The target was a baseplate assembly protein from Enterobacteriaceae.

Target sequence: DGLSVAGPTGAYEYFARSASGLVADARATSPAPAEVVVAVLSTEGDGTATEALLTTVRNALNAEDVRPVGDRLTVQSAEIIRYQIDARLYFYPGPESEPILNAARNNLEAWLAEQGKIGRDVALSAIMAALHVQGVQRVELTSPAQNIVISDVQSAYCTSFTVSAGGTNE

Starting nanobody sequence: QVQLQESGGGLVQPGGSLRLSCAASGSVSSRDVWGWYRQAPGKQREPVAISSDTVPSRYAEPVKGRFTISRDNAQNKVYLQMNSLKPEDTAVYYCWLVQLPTWSDSWGQGTQVTVSS

Predicted structure:
Amino acid sequence: DGLSVAGPTGAYEYFARSASGLVADARATSPAPAEVVVAVLSTEGDGTATEALLTTVRNALNAEDVRPVGDRLTVQSAEIIRYQIDARLYFYPGPESEPILNAARNNLEAWLAEQGKIGRDVALSAIMAALHVQGVQRVELTSPAQNIVISDVQSAYCTSFTVSAGGTNE
Amino acid sequence: QVQLQESGGGLVQPGGSLRLSCAASGSVSSRDVWGWYRQAPGKQREPVAISSDTVPSRYAEPVKGRFTISRDNAQNKVYLQMNSLKPEDTAVYYCWLVQLPTWSDSWGQGTQVTVSS
């Protein structure tokens, strides 16, 4: 969206989020005067909102006492930007690397669980920080190769991750 | 045409409480959506609490459990009870109203809340 949206978009988001427990996130933007787009992220699957969920949100926003009079309202699924993580960890010298590797994987999983929002960029530094648990000397991140910039109608979804041992360094 | 006026801001120590009030002049329907937004220095204005007659109130995550929005439809007022205040709650707080079904919004002038030891 343009700037911080003061004004009616907050109300659109409020009603959209309240329409169903299956709405993980909703973002309202105004791409032109008298136009409002509500992007809906589902709690299910990769976040793509089904037509049934979109219909539920549309019905809530089109209710007789809510329906916007002067705006063209579009309710749509958030566009899902799919990516994979491929990383290699190097460890300080020490006994076994497998517990360190498992801790990094667990921490990455926790980080991923918190990323299901519309408009949330995938930052390489955030992924590296999640993987850089105690015992890791450095993280080599092959994929994604660049930050993934996410618009106010998109959400990122990590389809899989591979975190492998690269060896020992100082 | 609706005019909004906030009151109740001020200086308070961490852990303290404040109650903000906002009065509307003009024609306000029970169906209208009320809210409170805030803007800290150097940051964008963000929602704090939103209320309507038709769906449950919603709160920004940092304020859940500490802030409560409430309405007095007979007096055309909305309140924000702020408990357990923290320095990060320091901001100008704005009353906000969206009239339905026109989706026209109105904003108050803002009231300063400062949480400082």
């Amino acid at each position: 969206d343009g700037l911080s949206v003061a004004g009616p978009t907050g109300a659109y988001e409020y009603f959209a989020r309240s329409a169903s427990g299956l709405v993980a996130d909703a973002r309202a933007t105004s791409p032109a005067p008298a136009e409002v787009v509500v992007a809906v992220l589902s709690t299910e699957g990769d976040g793509t909102a089904t037509e049934a969920l979109l219909t539920t949100v549309r019905n809530a926003l089109n209710a007789e006492d809510v329906r916007p009079v002067g705006d063209r309202l579009t309710v749509q699924s958030a566009e899902i930007i799919r990516y994979q993580i491929d990383a290699r960890l190097y460890f300080y010298p020490g006994p076994e690397s497998e517990p360190i590797l498992n801790a990094a994987r667990n921490n990455l999983e926790a980080w991923l669980a918190e990323q299901g929002k519309i408009g949330r960029d995938v930052a390489l530094s955030a992924i590296m920080a999640a993987l850089h648990v105690q015992g890791v000397q450095r993280v080599e991140l092959t994929s994604p190769a660049q930050n993934i910039v996410i618009s106010d109608v998109q959400s990122a979804y990590c389809t899989s991750f591979t975190v492998s041992a690269g060896g020992t360094n100082e | 045409q609706v005019q909004l006026q906030e009151s109740g801001g001020g200086l308070v120590q961490p852990g303290g409480s404040l109650r903000l009030s906002c009065a509307a002049s003009g024609s306000v329907s029970s169906r209208d959506v009320w809210g409170w937004y805030r803007q800290a220095p150097g940051k964008q204005r963000e929602p704090v609490a939103i209320s309507s007659d038709t769906v449950p109130s919603r709160y920004a995550e940092p304020v859940k459990g500490r802030f409560t929005i409430s309405r007095d439809n007979a007096q055309n007022k909305v309140y924000l009870q702020m408990n357990s205040l923290k320095p990060e709650d320091t901001a100008v707080y704005y009353c906000w109203l969206v009239q339905l079904p026109t989706w026209s919004d109105s904003w108050g002038q803002g009231t300063q809340v400062t949480v400082s030891s």

All structures and binding effects described here are computational predictions, and none was measured experimentally.

The first design carried Arg58→Tyr in the nanobody's CDR2 (numbering is sequential along each chain). Arg58 had lain against target Tyr14 and Arg17, bringing two positive charges close together. Predicted binding improved, and this design became the parent, the running best on which further mutations were made. The tyrosine contacted target Leu3 and Tyr14, probably relieving the repulsion while preserving a broad surface for packing.

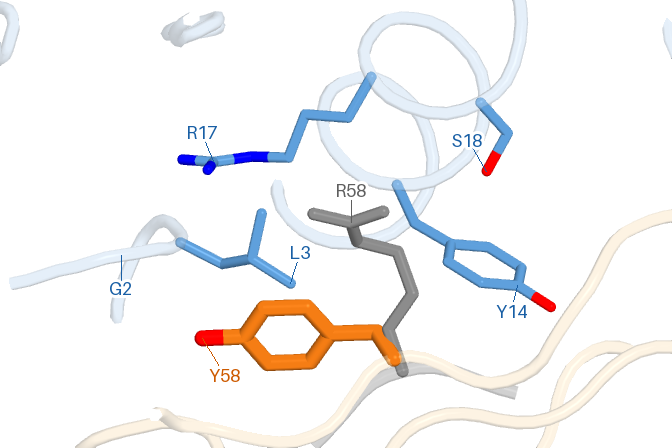
Arg58→Tyr near target Leu3, Tyr14 and Arg17, with the old side chain gray, the new one orange and target residues blue. These views use one predicted model apiece and draw its polar contacts as dashes; only those that persist from model to model count as bonds in the text.

The second design combined Ser29→Ala in CDR1 with Thr54→Leu, Val55→Ala and Ser57→Pro in CDR2. Ser29 had no lasting contact, while Thr54 and Ser57 grazed target Phe15 and Tyr14, respectively. Val55 touched target Tyr14, Phe15 and Ser18, and its backbone hydrogen-bonded to that tyrosine. The design ranked higher and became the parent. Leu54 rested against target Phe15 and Asp65, and Ala55 kept the valine's interactions except with Ser18. Binder Val33 gained contact with target Ala11, while binder Ser52 lost a hydrogen bond to Tyr14 but retained its backbone bond. Better coverage of target Phe15 by leucine was a plausible explanation, although no mutation was isolated.

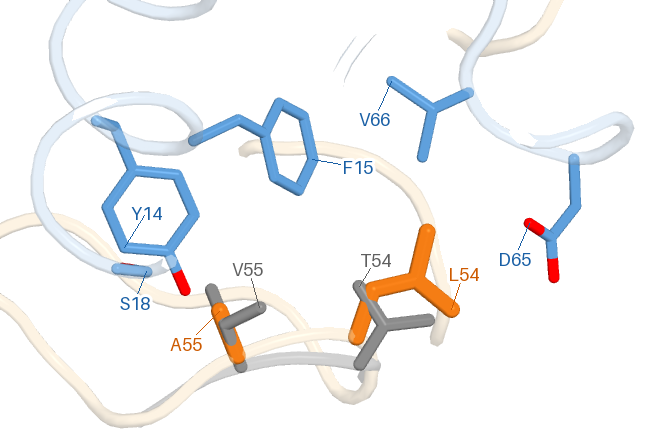
Val55→Ala and Thr54→Leu beside target Tyr14, Phe15, Ser18 and Asp65.

Next came Ser52→Phe, Ala55→Tyr, Pro56→Tyr and Trp103→Asp. The three original CDR2 residues all hydrogen-bonded through their backbones to target Tyr14. Trp103, in CDR3, lay between the target's helix (Ala11, Tyr12, Phe15) and a loop (Val66, Arg67, Pro68), hydrogen-bonding to the loop's backbone. Predicted binding was greatly reduced, and the parent was retained. The variant could not be placed reliably on the target. Crowding around target Tyr14 or a charge in the tryptophan's largely nonpolar site could each have been responsible.

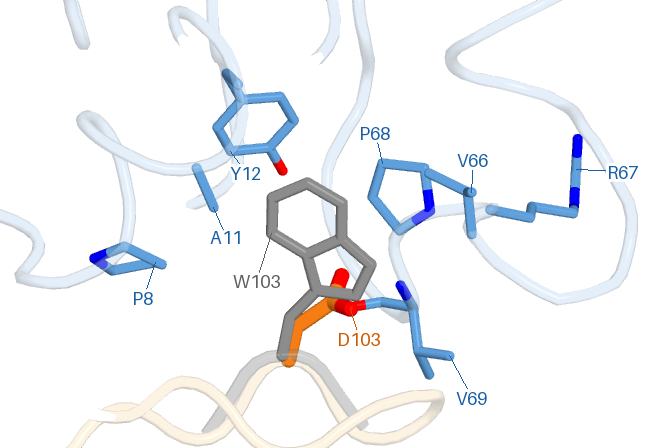
Trp103→Asp overlaid on the parent's pose, with target Ala11, Tyr12 and Val66 to Val69.

Trp34→Met in CDR1 was then combined with Gln99→Tyr and Ser104→Thr in CDR3. None of the old residues touched the target consistently. The design scored about level with the parent and was not kept. The replacements also stayed clear of the target, although binder Trp103 gained contact with target Pro8 and binder Val33 lost target Ala11.

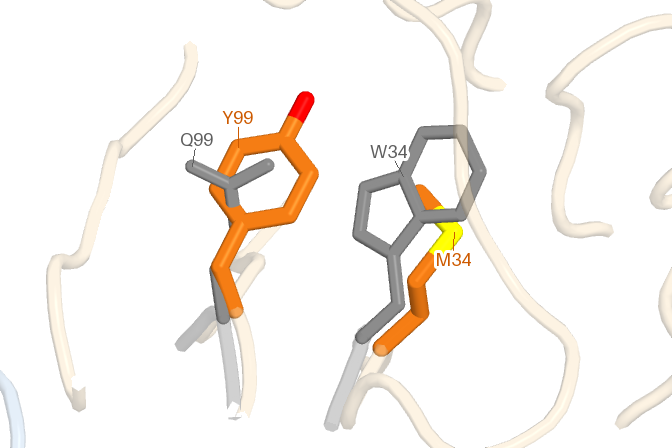
Trp34→Met and Gln99→Tyr, with no target residue near enough to draw.

Trp34→Met was also made alone, at a position lacking any stable target contact. Predicted binding was essentially unchanged, and the parent stood. Methionine likewise found no partner on the target, which probably explained the indifference.

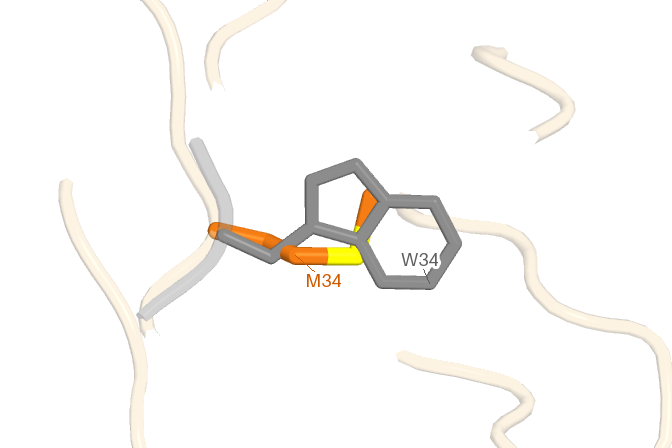
Trp34→Met, with no target residue within drawing range.

The following design enlarged three nonpolar side chains through Val33→Ile, Ala55→Val and Val98→Leu. Val33 had touched target Ala11, Tyr14 and Phe15, Ala55 the same two aromatic residues, and Val98 target Pro8 and Ala11. The design ranked far lower and was discarded. No dependable binding arrangement emerged. Because valine had been accommodated at position 55 in the starting design, overfilling at 33 or 98 seemed likelier, though the altered CDR2 might no longer have accepted valine.

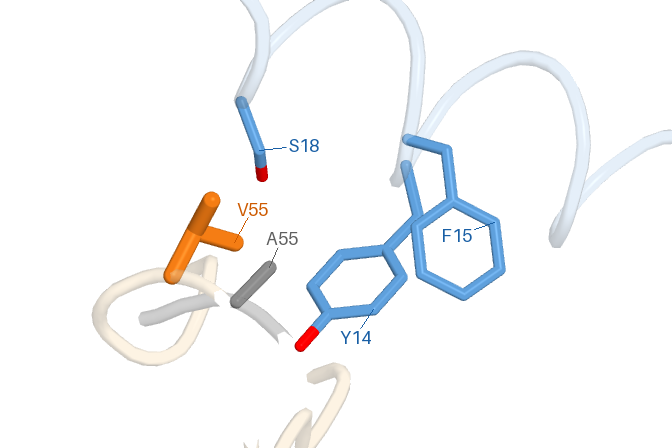
Ala55→Val superimposed on the parent's pose, beside target Tyr14, Phe15 and Ser18.

Another design brought together Ser52→Leu, Ala55→Thr, Tyr58→Trp and Pro101→Asp. In the parent, Ser52 and Ala55 held target Tyr14 through packing and backbone hydrogen bonds, Tyr58 now lay against target Tyr14 and Arg17, and Pro101 in CDR3 skimmed target Arg67 and Val69. The combination was predicted to impair binding severely and was dropped. Its position on the target was uncertain, so no new contacts could be assigned. Extra bulk where CDR2 met target Tyr14 was one possible cause.

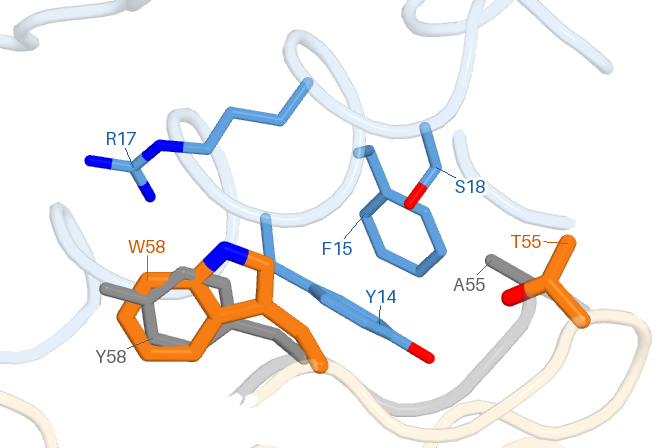
Ala55→Thr and Tyr58→Trp overlaid on the parent's pose, with target Tyr14, Phe15, Arg17 and Ser18.

Trp34→Met, Asp53→Ser and Ser104→Thr changed one residue in each CDR, none in sustained contact with the target. The ranking hardly moved, and the parent was kept. The new residues formed no lasting contacts either, suggesting that the charge of binder Asp53 mattered little.

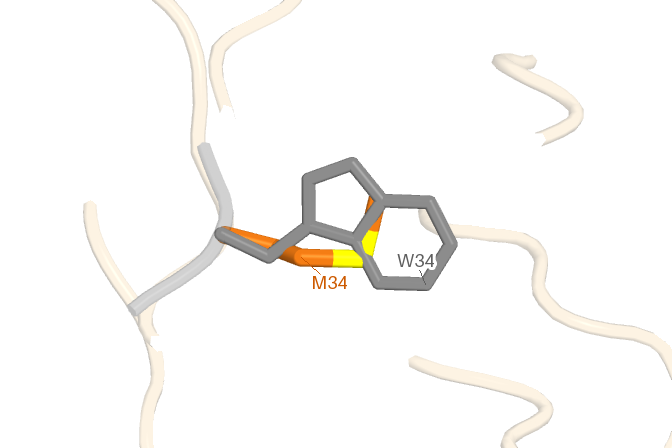
Trp34→Met, with the target too distant to be drawn.

Ser104→Thr was next made by itself, replacing a serine that had no regular partner on the target. Predicted binding stayed about the same, so the parent remained. Threonine's additional methyl group apparently found nothing to engage.

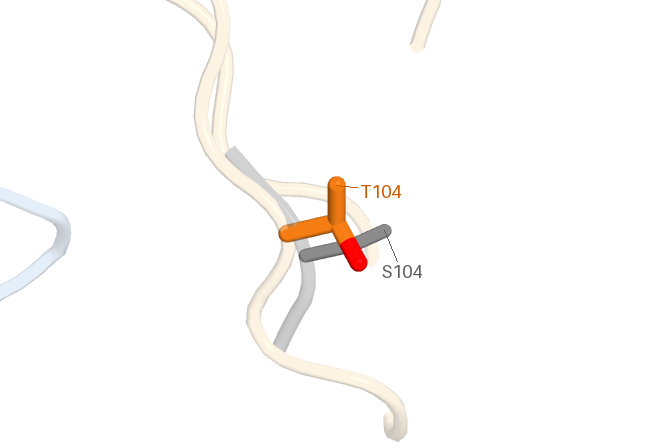
Ser104→Thr, with no target residue close enough to appear.

A further design grouped Trp34→Met, Asp53→Ser and Gln99→Tyr, again at positions without persistent target contacts. It ranked alongside the parent and was set aside. The replacements remained out of contact, and binder Trp103 picked up target Pro8. Binder Val33 lost target Ala11, and binder Trp96 lost a hydrogen bond to the backbone of target Gly7. These shifts seemed either minor or mutually offsetting.

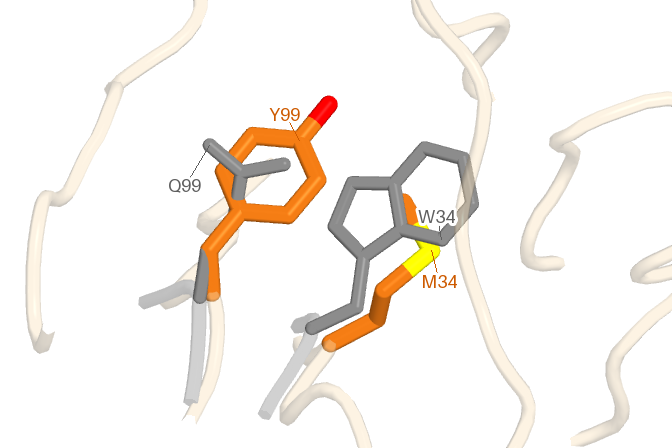
Trp34→Met and Gln99→Tyr, with no target residue near enough to be shown.

Three CDR3 mutations followed: Gln99→Tyr, Pro101→Ser and Ser104→Thr. Of the old residues, only Pro101 reached the target, lightly brushing Arg67 and Val69. This design scored above the parent and replaced it. Tyr99 made no stable contact, while Ser101 and Thr104 just reached target Val69 and Pro8, respectively. Binder Arg31 gained a hydrogen bond to the backbone of target Asp65, whereas binder Val33 lost target Ala11, and binder Trp96 and Asp105 lost their interactions with target Gly7. Since the mutations at 99 and 104 had appeared in neutral designs, Pro101→Ser was the likeliest contributor, perhaps by letting the loop relax, but it was never tested alone.

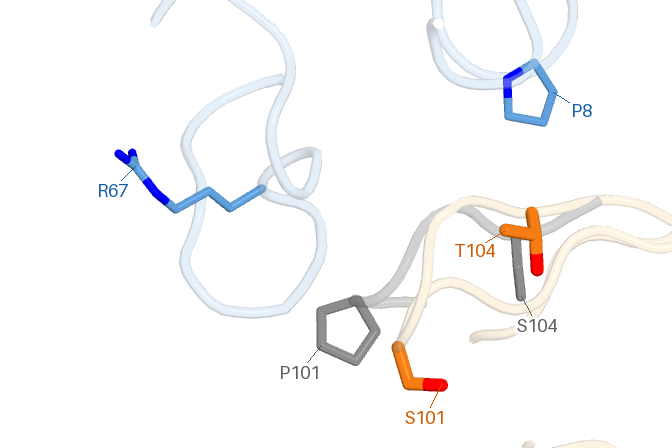
Pro101→Ser and Ser104→Thr near target Pro8 and Arg67.

On this parent, Ser52→Val replaced a residue that had nestled against target Tyr14 and hydrogen-bonded to it through the backbone. Predicted binding was sharply reduced, and the mutation was rejected. No reliable complex was obtained. Every design with a larger residue here, whether phenylalanine, leucine or valine, had fared similarly, suggesting that only a small side chain let the backbone approach the tyrosine.

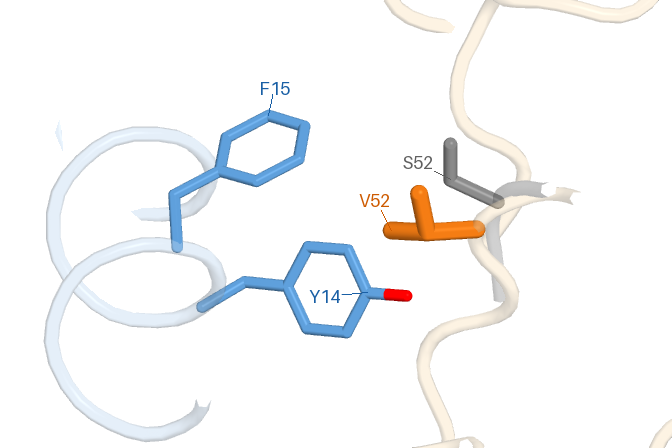
Ser52→Val overlaid on the parent's pose, beside target Tyr14 and Phe15.

Trp103→Phe altered the residue that bridged the target's helix and loop and hydrogen-bonded to the backbone of target Val66 and Arg67. The design scored below the parent and was not carried forward. Phenylalanine touched target Pro8, Ala11, Tyr12 and Pro68 but lost Phe15, Val66 and Arg67. Elsewhere, binder Ser52 gained target Phe15 and binder Asp105 regained target Gly7. The smaller ring, lacking tryptophan's hydrogen-bond donor, probably could not secure the target loop.

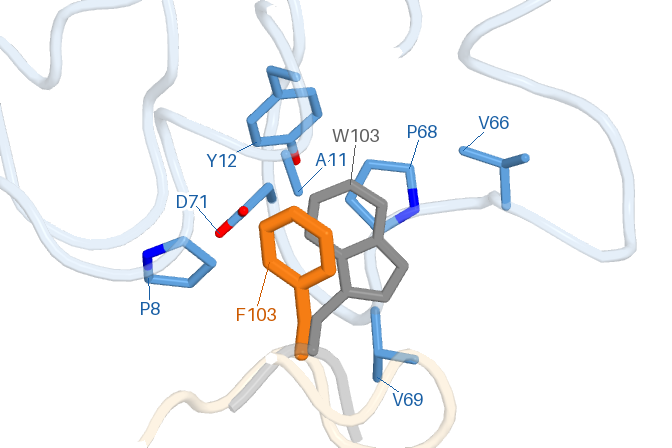
Trp103→Phe among target Pro8, Ala11, Tyr12, Val66 and Pro68.

Arg31→Pro, Val33→Pro and Trp103→Leu were then made together. Arg31 had hydrogen-bonded to the backbone of target Asp65, Val33 had touched target Tyr14 and Phe15, and Trp103 had spanned helix and loop. This design ranked far lower, leaving the parent in place. Its placement was too uncertain to interpret. The prolines might have distorted CDR1, and leucine could supply neither the tryptophan's breadth nor its hydrogen bonds, but these effects could not be separated.

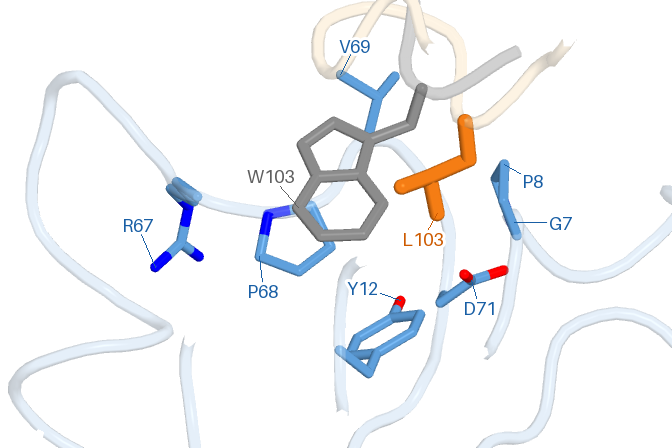
Trp103→Leu superimposed on the parent's pose, with target Pro8, Tyr12 and Arg67 to Val69.

The next design combined Ala29→Leu, Trp34→Met, Asp53→Ser and Ser101→Pro. Only Ser101 had met the target, grazing Val69. The mutations were predicted to impair binding, and the parent was retained. Pro101 lay against target Val69 and formed a backbone hydrogen bond with it, and binder Trp96 and Asp105 recovered their interactions with target Gly7. Binder Arg31, however, lost its bond to target Asp65. Contacts alone did not clearly explain the decline. It was consistent with a preference for serine at 101, although Ala29→Leu could also have contributed.

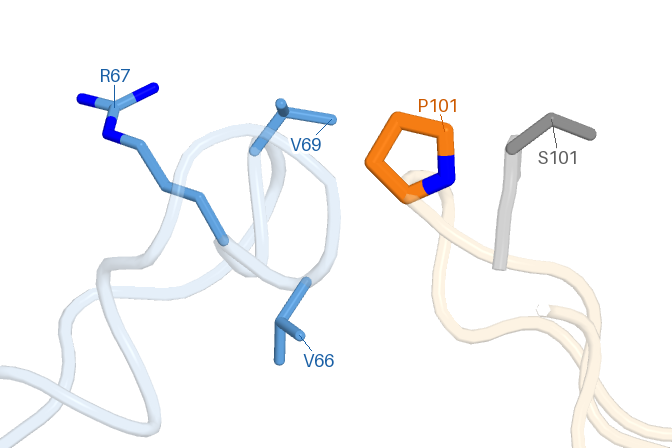
Ser101→Pro near target Val66, Arg67 and Val69.

Tyr58→Trp, made alone, exchanged the ring that lay against target Tyr14 and Arg17. Predicted binding was effectively unchanged, and tyrosine was kept. Tryptophan touched the same residues, suggesting that either ring served and that this mutation had not driven the loss in the earlier combination containing it.

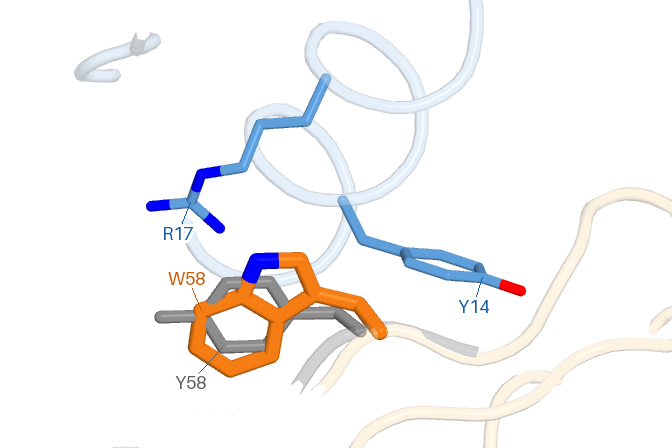
Tyr58→Trp beside target Tyr14 and Arg17.

The best design overall carried Ser29→Ala, Thr54→Leu, Val55→Ala, Ser57→Pro, Arg58→Tyr, Gln99→Tyr, Pro101→Ser and Ser104→Thr. It ranked far above the starting nanobody, and its interface was predicted with confidence.

Final nanobody sequence: QVQLQESGGGLVQPGGSLRLSCAASGSVASRDVWGWYRQAPGKQREPVAISSDLAPPYYAEPVKGRFTISRDNAQNKVYLQMNSLKPEDTAVYYCWLVYLSTWTDSWGQGTQVTVSS

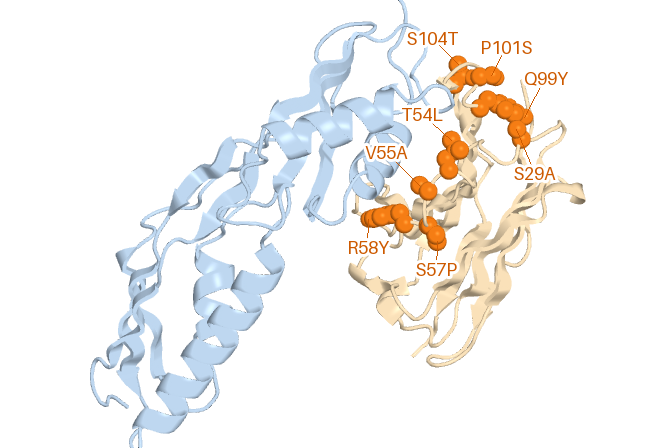
The final complex, with the target pale blue, the binder pale orange and side chains differing from the start shown as orange spheres.

The predictions favored a binder that enclosed target Tyr14 and Phe15 while holding the neighboring Asp65 to Pro68 loop. On the binder, this meant small residues at 52 and 55, whose backbones joined that of Pro56 in hydrogen-bonding to target Tyr14, an aromatic ring at 58, and tryptophan at 103. Nonpolar binder residues Val33, Ile50, Leu54, Trp96, Val98 and Leu100 covered the helix, and serine seemed preferable to proline at 101. The predictions argued against enlarging Ser52, replacing Trp103 or placing a positive charge at 58, beside target Arg17, and less conclusively against added bulk at binder positions 33, 55 and 98. The substitutions tried at 34, 53, 99 and 104 appeared to matter little.